The target was a polymerase nucleotidyl transferase domain-containing protein.

Target sequence: MDQSKVEKAVREYREGLEKLFGDQLVGVTLYGSFARGEGREDSDIDVLCVLRGPFDYGEAVRRSSELTASLSLAYDVVLSRVFVSEADLKTRNLPFFMNVRREGVPA

Starting binder sequence: MDRRLSDSARRIVRRLLRRAARHFRQHGMDPAFFEPVLEADDASSVRRVIKALERYEGEVAPDGFSATLEAVLRKIAKR

A model of the two together, with the target as the first chain:
Amino acid sequence: MDQSKVEKAVREYREGLEKLFGDQLVGVTLYGSFARGEGREDSDIDVLCVLRGPFDYGEAVRRSSELTASLSLAYDVVLSRVFVSEADLKTRNLPFFMNVRREGVPA
Amino acid sequence: MDRRLSDSARRIVRRLLRRAARHFRQHGMDPAFFEPVLEADDASSVRRVIKALERYEGEVAPDGFSATLEAVLRKIAKR
Repeated sequence: MDQSKVEKAVREYREGLEKLFGDQLVGVTLYGSFARGEGREDSDIDVLCVLRGPFDYGEAVRRSSELTASLSLAYDVVLSRVFVSEADLKTRNLPFFMNVRREGVPA
Repeated sequence: MDRRLSDSARRIVRRLLRRAARHFRQHGMDPAFFEPVLEADDASSVRRVIKALERYEGEVAPDGFSATLEAVLRKIAKR
């Protein structure tokens, strides 16, 4: 999958997430191989969904599942999402959050 | 009756299962229970793996693999 197709898929995914979460969505950040410029045809598209305030993780996953599946099928790529609160992203010193802060690309 | 997966849907399902296996391995869990499903091409086999994932998912998988797999199967069934 070429770079322009990845960008289109990510843009459509962000737009769908905005409709699902509204003002609660702070932003969507691309991470992983595509954010590092190391993506391949079989690479997953990894996004971090940053939400304002507290949320039920399982419910956020379920709410986004139809969108995630639809775009994965349409673009023939696995879209993967992980949710985090804005507060945790800014303050937690776990390696994952430090890598996203260093390498993440705003969608 | 089980519905055969299209080639495109099979690719997505297999990649989701491989991603889940990677997460399980990273958390010290044996992913071998769904390796045979990678050769399956019917919805019934995939649904059995989804149920197994739901049992363990709270321990290992922030990505919500079972929810995404279930949504994929629902979209295929509507076509």

All structures and binding outcomes here were computed, and none has been tested by experiment.

## Design 1: Phe65 to His

In this model, replacing binder Phe65 with His appeared to leave the binder far better at binding the target. Phe65, in helix 4, had made no steady contact, whereas His lay against target Ser80. Nearby, binder Gly64 gained a backbone hydrogen bond to target Arg81, although binder Arg19 lost its links to target Asp46 and Ser80. The smaller, polar ring may have helped helix 4 settle against the target's strand. This became the working design.

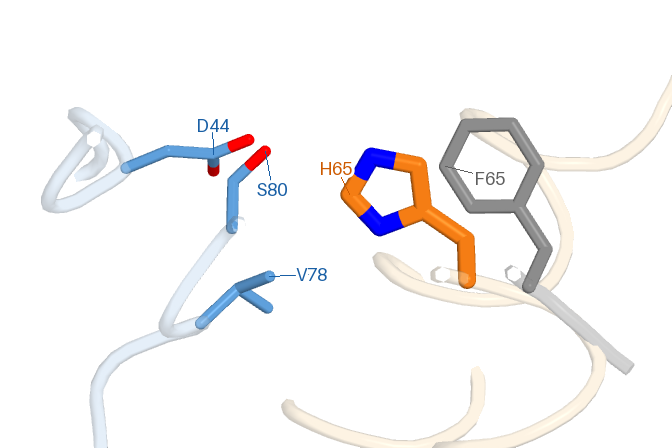
Phe65 to His near target Asp44, Val78 and Ser80, with the old side chain gray, the new one orange and target residues blue. The close-ups each come from a single predicted structure, whose polar contacts are dashed; a bond that most other predictions lack is treated as absent in the text.

## Design 2: Ser8 to Tyr, Ile12 to His

The variant with Ser8 to Tyr and Ile12 to His was, by the model's reckoning, a far weaker binder than the working design. In helix 1, Ser8 had hydrogen-bonded to target Asp76, and Ile12 had nestled among target Ser72, Leu73, Asp76 and Val77. The variant could not be placed reliably on the target. Crowding by Tyr or a polar His on a largely greasy patch could have been responsible, and both were dropped.

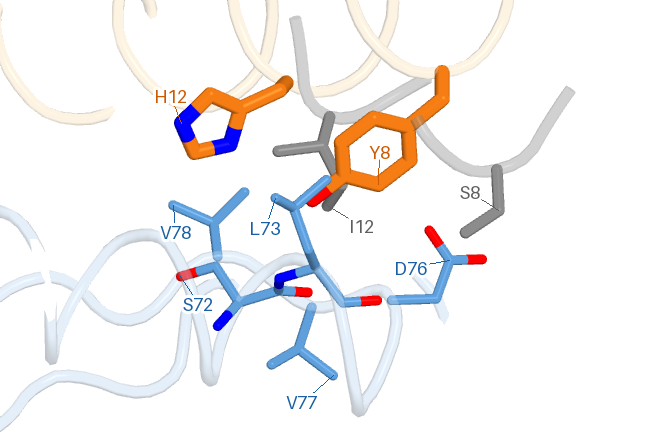
Ser8 to Tyr and Ile12 to His, with target Ser72, Leu73, Asp76 and Val77.

## Design 3: Gly64 to Gln

With Gly64 replaced by Gln, predicted binding was on par with that of the working design. Gln kept the backbone hydrogen bond to target Arg81, reached target Val61, and added hydrogen bonds to target Ser80 and the Arg81 backbone. Binder His65 lost its contact with Ser80, however, which may have offset the gain. The working design kept Gly64.

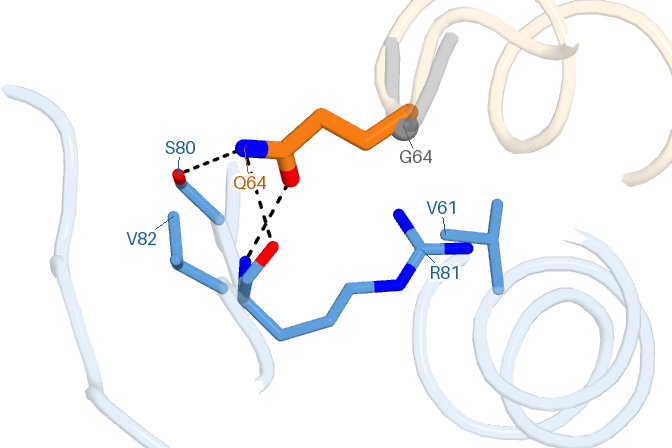
Gly64 to Gln beside target Val61, Ser80, Arg81 and Val82.

## Design 4: Asp63 to Met

Replacing Asp63 with Met appeared to leave the modeled binder far worse at binding. Asp63, in the loop before helix 4, had only grazed target Val61. Met reached target Val82, but binder Pro62 shifted from target Gly58 to Tyr57, and binder His65 came off target Ser80. A short Asp just before a helix often stabilizes its first turn, so its value may have been structural. Asp63 stayed.

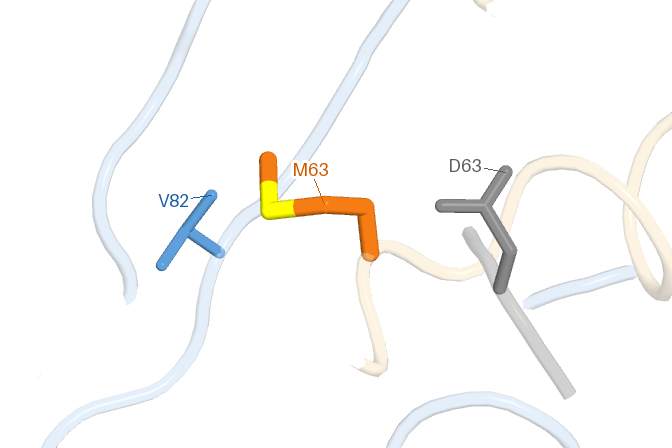
Asp63 to Met beside target Val82.

## Design 5: Ile12 to Val, Pro62 to Leu

The Ile12 to Val, Pro62 to Leu variant was reckoned by the model to be as good a binder as the working design. Val still touched target Ser72, Leu73 and Asp76, but no longer Val77. Pro62 had rested on target Gly58 and Val61, whereas Leu only brushed Val61. Binder His65 gained a hydrogen bond to target Ser80, perhaps compensating for these small losses. Neither replacement was kept.

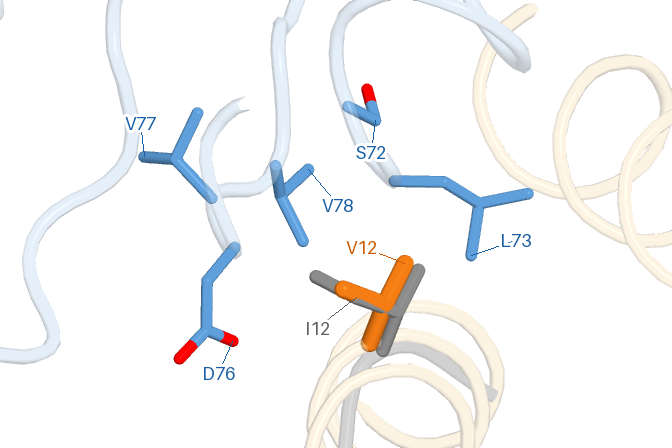
Ile12 to Val among target Ser72, Leu73, Asp76 and Val77.

## Design 6: Ala9 to Asp, Gly64 to Gln

With Ala9 to Asp and Gly64 to Gln together, predicted binding was stronger than that of the working design. Gln64 made the same contacts with target Val61, Ser80 and Arg81 as in design 3, and this time binder His65 stayed against Ser80. Asp9, like Ala before it, only skimmed target Leu73. Since Gln64 alone had been neutral, the gain seemed to require Asp9, though its own contacts did not show why. Both entered the working design.

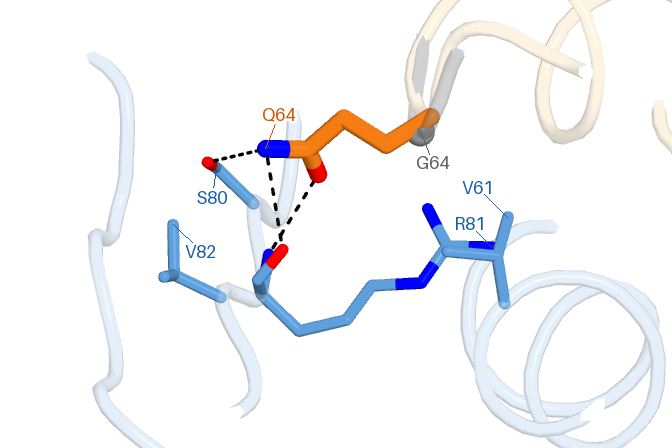
Gly64 to Gln with target Val61, Ser80, Arg81 and Val82.

## Design 7: Arg15 to Lys, Arg19 to Phe

In this model, Arg15 to Lys with Arg19 to Phe appeared to leave the binder worse at binding. Arg15 had lain along target Asp42 and Val78 and hydrogen-bonded to the Asp76 backbone; Lys kept only the Val78 contact. Phe19 touched target Asp44 and Val78 but could not reproduce Arg19's salt bridge to Asp44 or its hydrogen bond to the Asp42 backbone. These acidic loops probably suited arginine's charge and broad hydrogen-bonding head. Both arginines stayed.

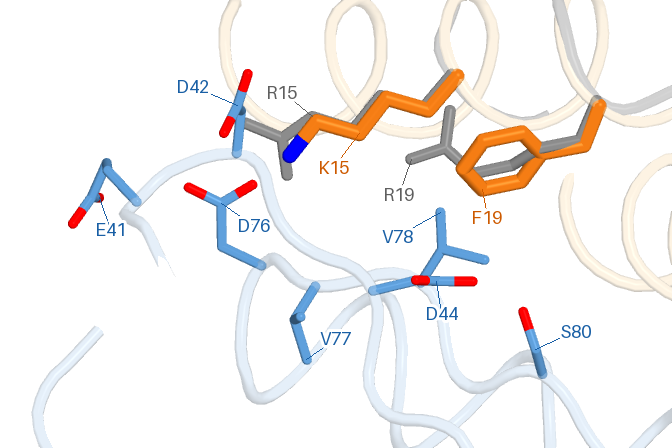
Arg15 to Lys and Arg19 to Phe facing target Asp42, Asp44, Asp76 and Val78.

## Design 8: Ile12 to Val, Asp63 to Glu

The variant carrying Ile12 to Val and Asp63 to Glu was, by the model's reckoning, a far weaker binder than the working design. Ile12 had touched target Leu73, Asp76 and Val77, while Asp63 had no steady partner. No dependable bound arrangement emerged. Val12 had been tolerated in design 5, so suspicion fell on Glu63, consistent with a need for Asp's shorter side chain, though it was not tested alone. Both were discarded.

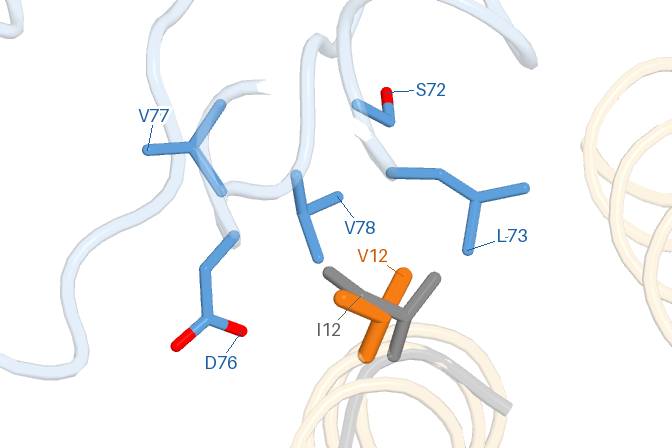
Ile12 to Val near target Leu73, Asp76 and Val77.

## Design 9: Asp9 to Pro, Arg15 to Tyr

With Asp9 to Pro and Arg15 to Tyr, computed binding fell far below that of the working design. Pro made firmer contact with target Leu73, and Tyr hydrogen-bonded to target Asp44 while still touching Val78. However, Arg15's bond to the target Asp76 backbone disappeared, as did Arg19's to the target Asp42 backbone. Lost positive charge or a proline straining helix 1 could each have outweighed the new contacts. Neither was kept.

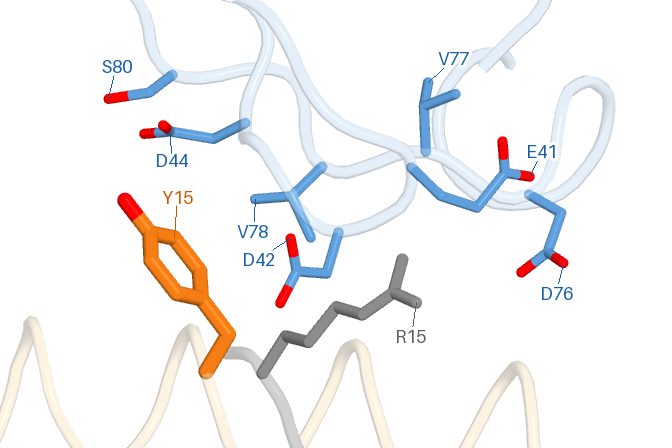
Arg15 to Tyr near target Asp42, Asp44, Asp76 and Val78.

## Design 10: Arg15 to Ala, Leu16 to Glu

Arg15 to Ala with Leu16 to Glu appeared, in this model, to leave the binder far worse at binding. Ala still touched target Val78 but could not reach Asp42 or the Asp76 backbone. Leu16 had also leaned on Val78, which Glu merely grazed. Together the replacements removed hydrophobic cover and made the binder more negative opposite an acidic surface, a likely reason for the drop. Both were rejected.

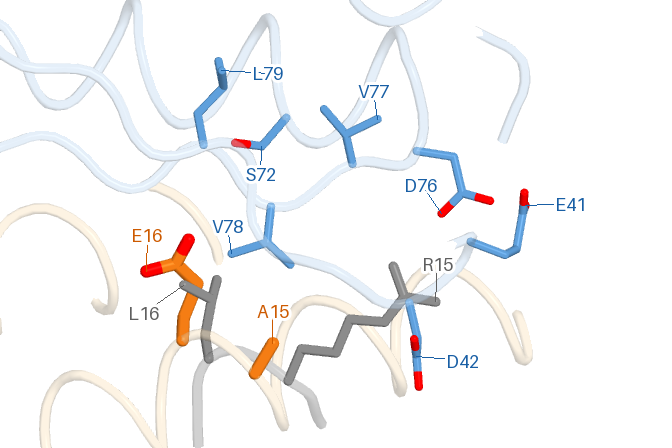
Arg15 to Ala and Leu16 to Glu around target Asp42, Asp76 and Val78.

## Design 11: Arg11 to Tyr, Ile12 to Phe

The Arg11 to Tyr, Ile12 to Phe variant was predicted to be a far weaker binder than the working design. Arg11's salt bridge to target Asp76 vanished, and Tyr found no lasting partner. Phe12 spread across target Ser72, Leu73, Val77 and Val78, while binder Arg15 and Arg19 lost contacts with target Asp42. The bulky ring may have displaced helix 1, but its effect could not be separated from the lost charge. The working design was unchanged.

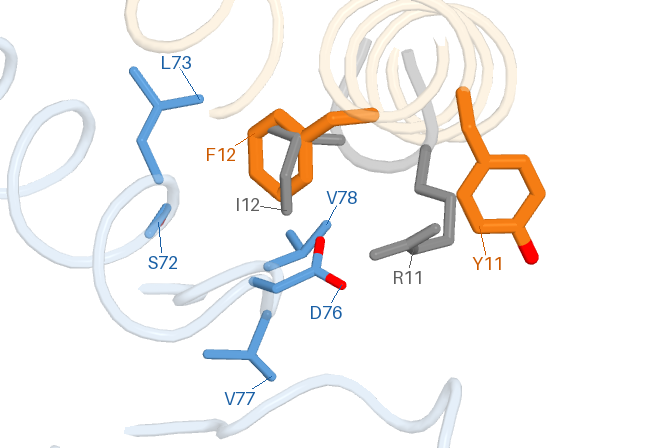
Arg11 to Tyr and Ile12 to Phe by target Leu73, Asp76, Val77 and Val78.

## Design 12: Arg4 to Leu, Ala67 to Leu

With Arg4 to Leu and Ala67 to Leu, modeled binding was stronger than that of the working design. Neither residue at position 4 held any steady target contact. In helix 4, Ala67 had only brushed target Val61, Ser65 and Arg81, whereas Leu fitted against Val61 and Arg62. Filling that space with a larger hydrophobic side chain was the likelier explanation, although Leu67 was not isolated. Both were carried forward.

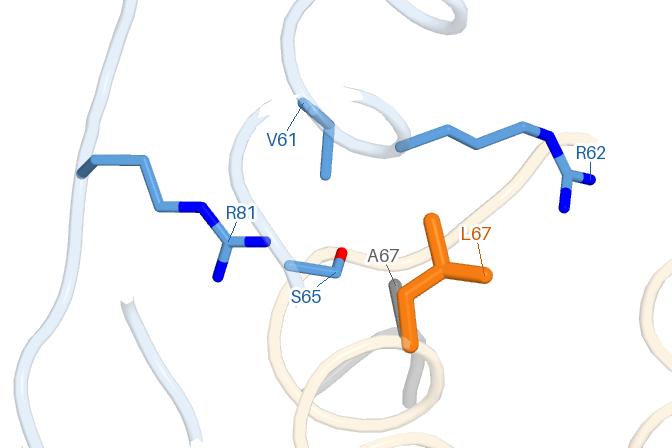
Ala67 to Leu beside target Val61, Arg62, Ser65 and Arg81.

## Design 13: Arg47 to Ala

In this model, Arg47 to Ala appeared to leave the binder no better or worse at binding. Neither side chain at this helix 3 position engaged the target. Binder Gln64 lost its hydrogen bond to target Ser80 without evident cost, suggesting that this bond was dispensable. Arg47 stayed.

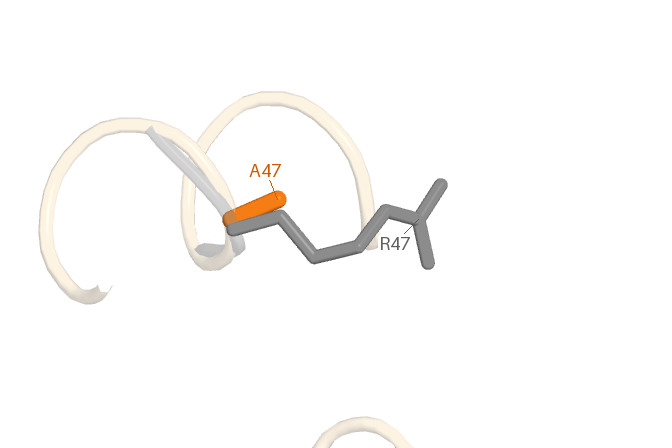
Arg47 to Ala, with no target residue close enough to be drawn.

## Design 14: Arg11 to Val, Arg19 to Lys

The Arg11 to Val, Arg19 to Lys variant was, by the model's reckoning, a weaker binder than the working design. Val11 gave up the salt bridge to target Asp76. Lys19 preserved the bridge to target Asp44 but not the hydrogen bond to the Asp42 backbone. Binder Arg15 picked up bonds to target Asp42, Ser43 and Asp44, apparently too little to make up for this and for lost contacts at binder Ile12 and Gln64. Neither replacement was kept.

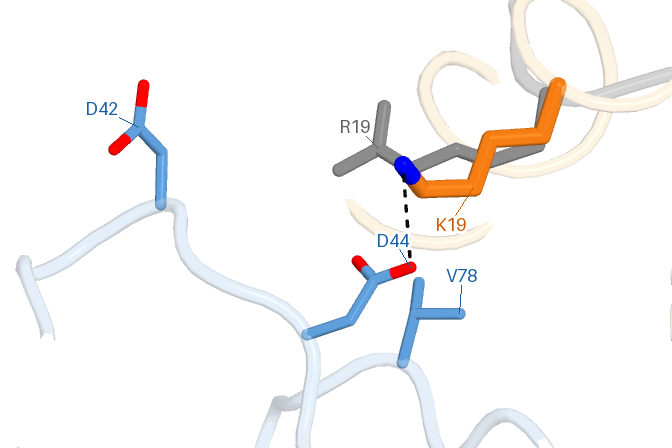
Arg19 to Lys facing target Asp42, Asp44 and Val78.

## Design 15: Arg11 to Lys, Lys75 to Val

With Arg11 to Lys and Lys75 to Val, predicted binding was far weaker than that of the working design. Lys75, in helix 4, had stretched over target Ala69, Ser70 and Leu73, hydrogen-bonding to Ser70 and forming a salt bridge with Glu66. The model found no convincing placement for the variant. Lys11 at least retained the charge facing target Asp76, so the short, uncharged Val75 seemed the likelier cause. Both were dropped.

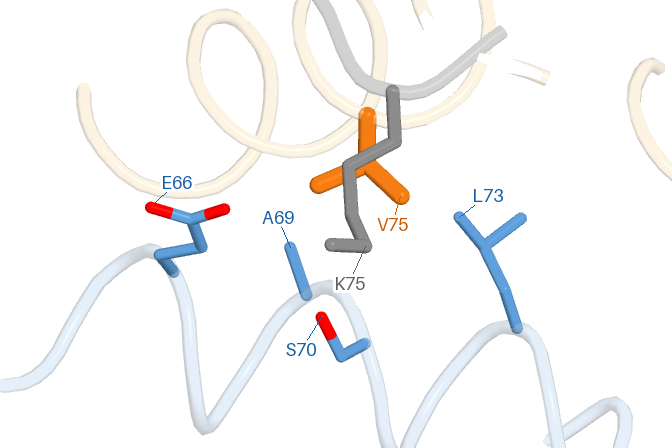
Lys75 to Val near target Glu66, Ala69, Ser70 and Leu73.

## Design 16: Leu67 to Gln, Lys75 to Tyr

Leu67 to Gln with Lys75 to Tyr appeared to leave the modeled binder far worse at binding. The binder shifted on the target, and neither new residue made steady contact. Leu67's fit against target Val61 and Arg62 was gone, along with Lys75's interactions around target Glu66 and Gln64's hydrogen bonds to target Ser80 and Arg81. Changing both sites probably unseated helix 4. Leu67 and Lys75 stayed.

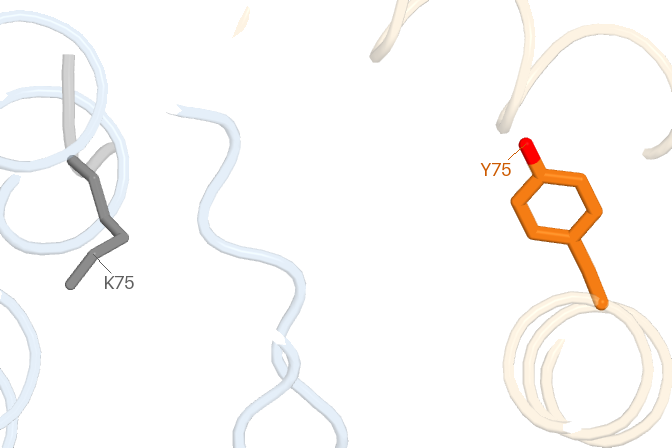
Lys75 to Tyr, with the old binder laid onto the new pose and no target residue close enough to be drawn.

## Design 17: Glu57 to Asp, Pro62 to Lys

The model rated the Glu57 to Asp, Pro62 to Lys variant as good a binder as the working design. Both original residues had only skirted the target. Asp57 gained a backbone hydrogen bond to target Arg62. Binder Lys62 lay against target Gly58 but brought its positive charge close to that same arginine, so gain and repulsion may have canceled. Neither was adopted.

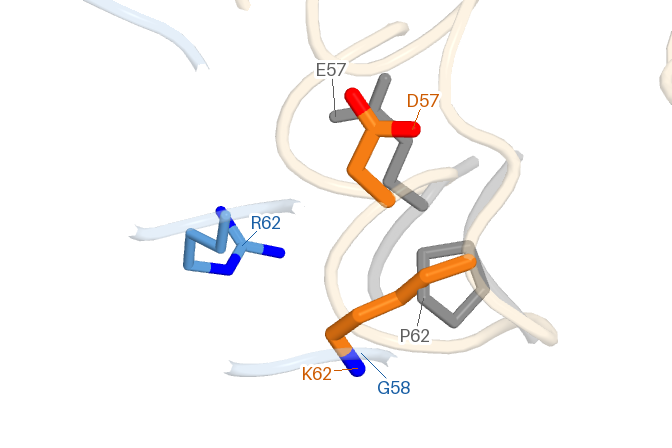
Glu57 to Asp and Pro62 to Lys near target Gly58 and Arg62.

## Design 18: Ile12 to Phe, Thr68 to Met

With Ile12 to Phe and Thr68 to Met, computed binding was far weaker than that of the working design. Phe kept Ile12's partners and added target Val78, but binder Arg15 moved off Val78 and Asp42 and took over Arg11's salt bridge to target Asp76. Met68 still touched target Ala69 but lost threonine's hydrogen bond to target Arg81. As in design 11, Phe12 accompanied disturbed arginines, suggesting excess bulk, though the lost bond could also have mattered. Both were rejected.

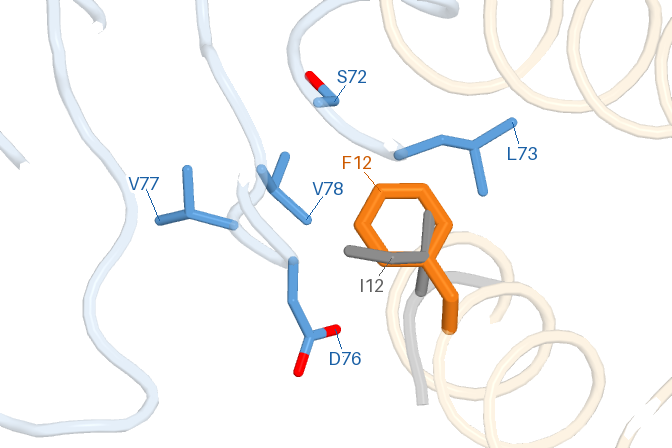
Ile12 to Phe among target Ser72, Leu73, Asp76, Val77 and Val78.

## Design 19: Asp7 to Pro, His23 to Gln

In this model, Asp7 to Pro with His23 to Gln appeared to leave the binder no better or worse at binding. Neither helix 1 position held the target before or after, which probably explained the tolerance. Binder Arg19 lost its hydrogen bond to the target Asp42 backbone at no clear cost. The working design was unchanged.

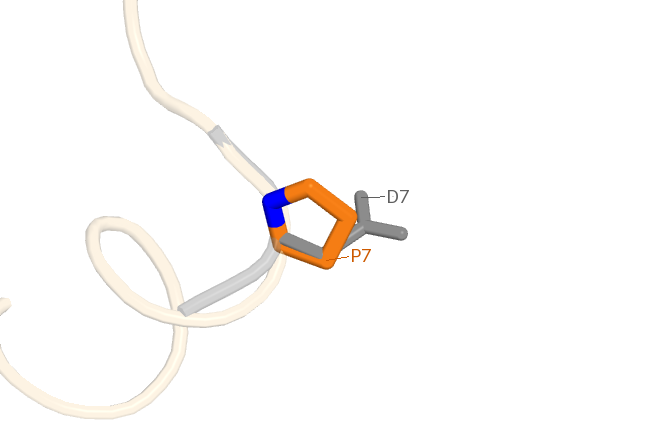
Asp7 to Pro, with no target residue close enough to be drawn.

## What the predictions favored

Design 12 was the best overall, with a confidently modeled interface and far stronger predicted binding than the start. It carried Arg4 to Leu, Ala9 to Asp, Gly64 to Gln, Phe65 to His and Ala67 to Leu.

Final binder sequence: MDRLLSDSDRRIVRRLLRRAARHFRQHGMDPAFFEPVLEADDASSVRRVIKALERYEGEVAPDQHSLTLEAVLRKIAKR

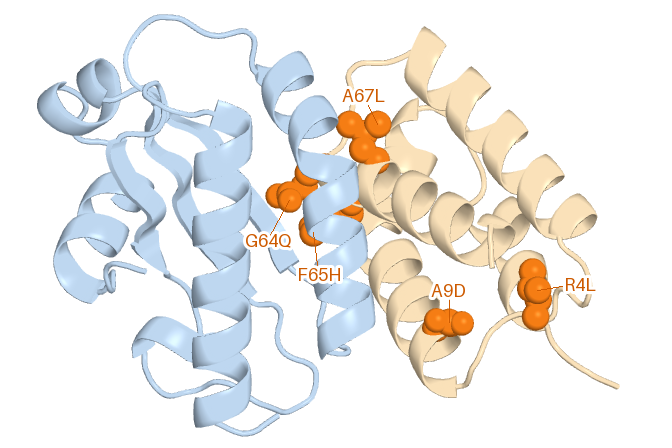
The final complex, with the target pale blue, the binder pale orange and side chains that differ from the start as orange spheres.

On helix 1, the predictions favored arginines at 11, 15 and 19 facing target Asp76, Asp42 and Asp44. Between them belonged moderately sized aliphatic side chains: Ile, or possibly Val, at 12 by target Leu73, and Leu at 16 on target Val78.

On helix 4, they favored Gln64 and Thr68 hydrogen-bonding to target Arg81, Leu67 against target Val61 and Arg62, and a long, positive Lys75 reaching target Glu66. Ala71 and Val72, never varied, covered target Ser65, Ala69 and Leu73. His65 gave the only large gain from a single replacement, although it was not among the final interface's main contacts.

The changes to avoid, mostly inferred from paired replacements, were rings at 12, an acid at 16, loss of the interface arginines or Lys75, and longer side chains in place of Asp63. Extra contacts did not reliably improve predicted binding when they came at the expense of these existing interactions.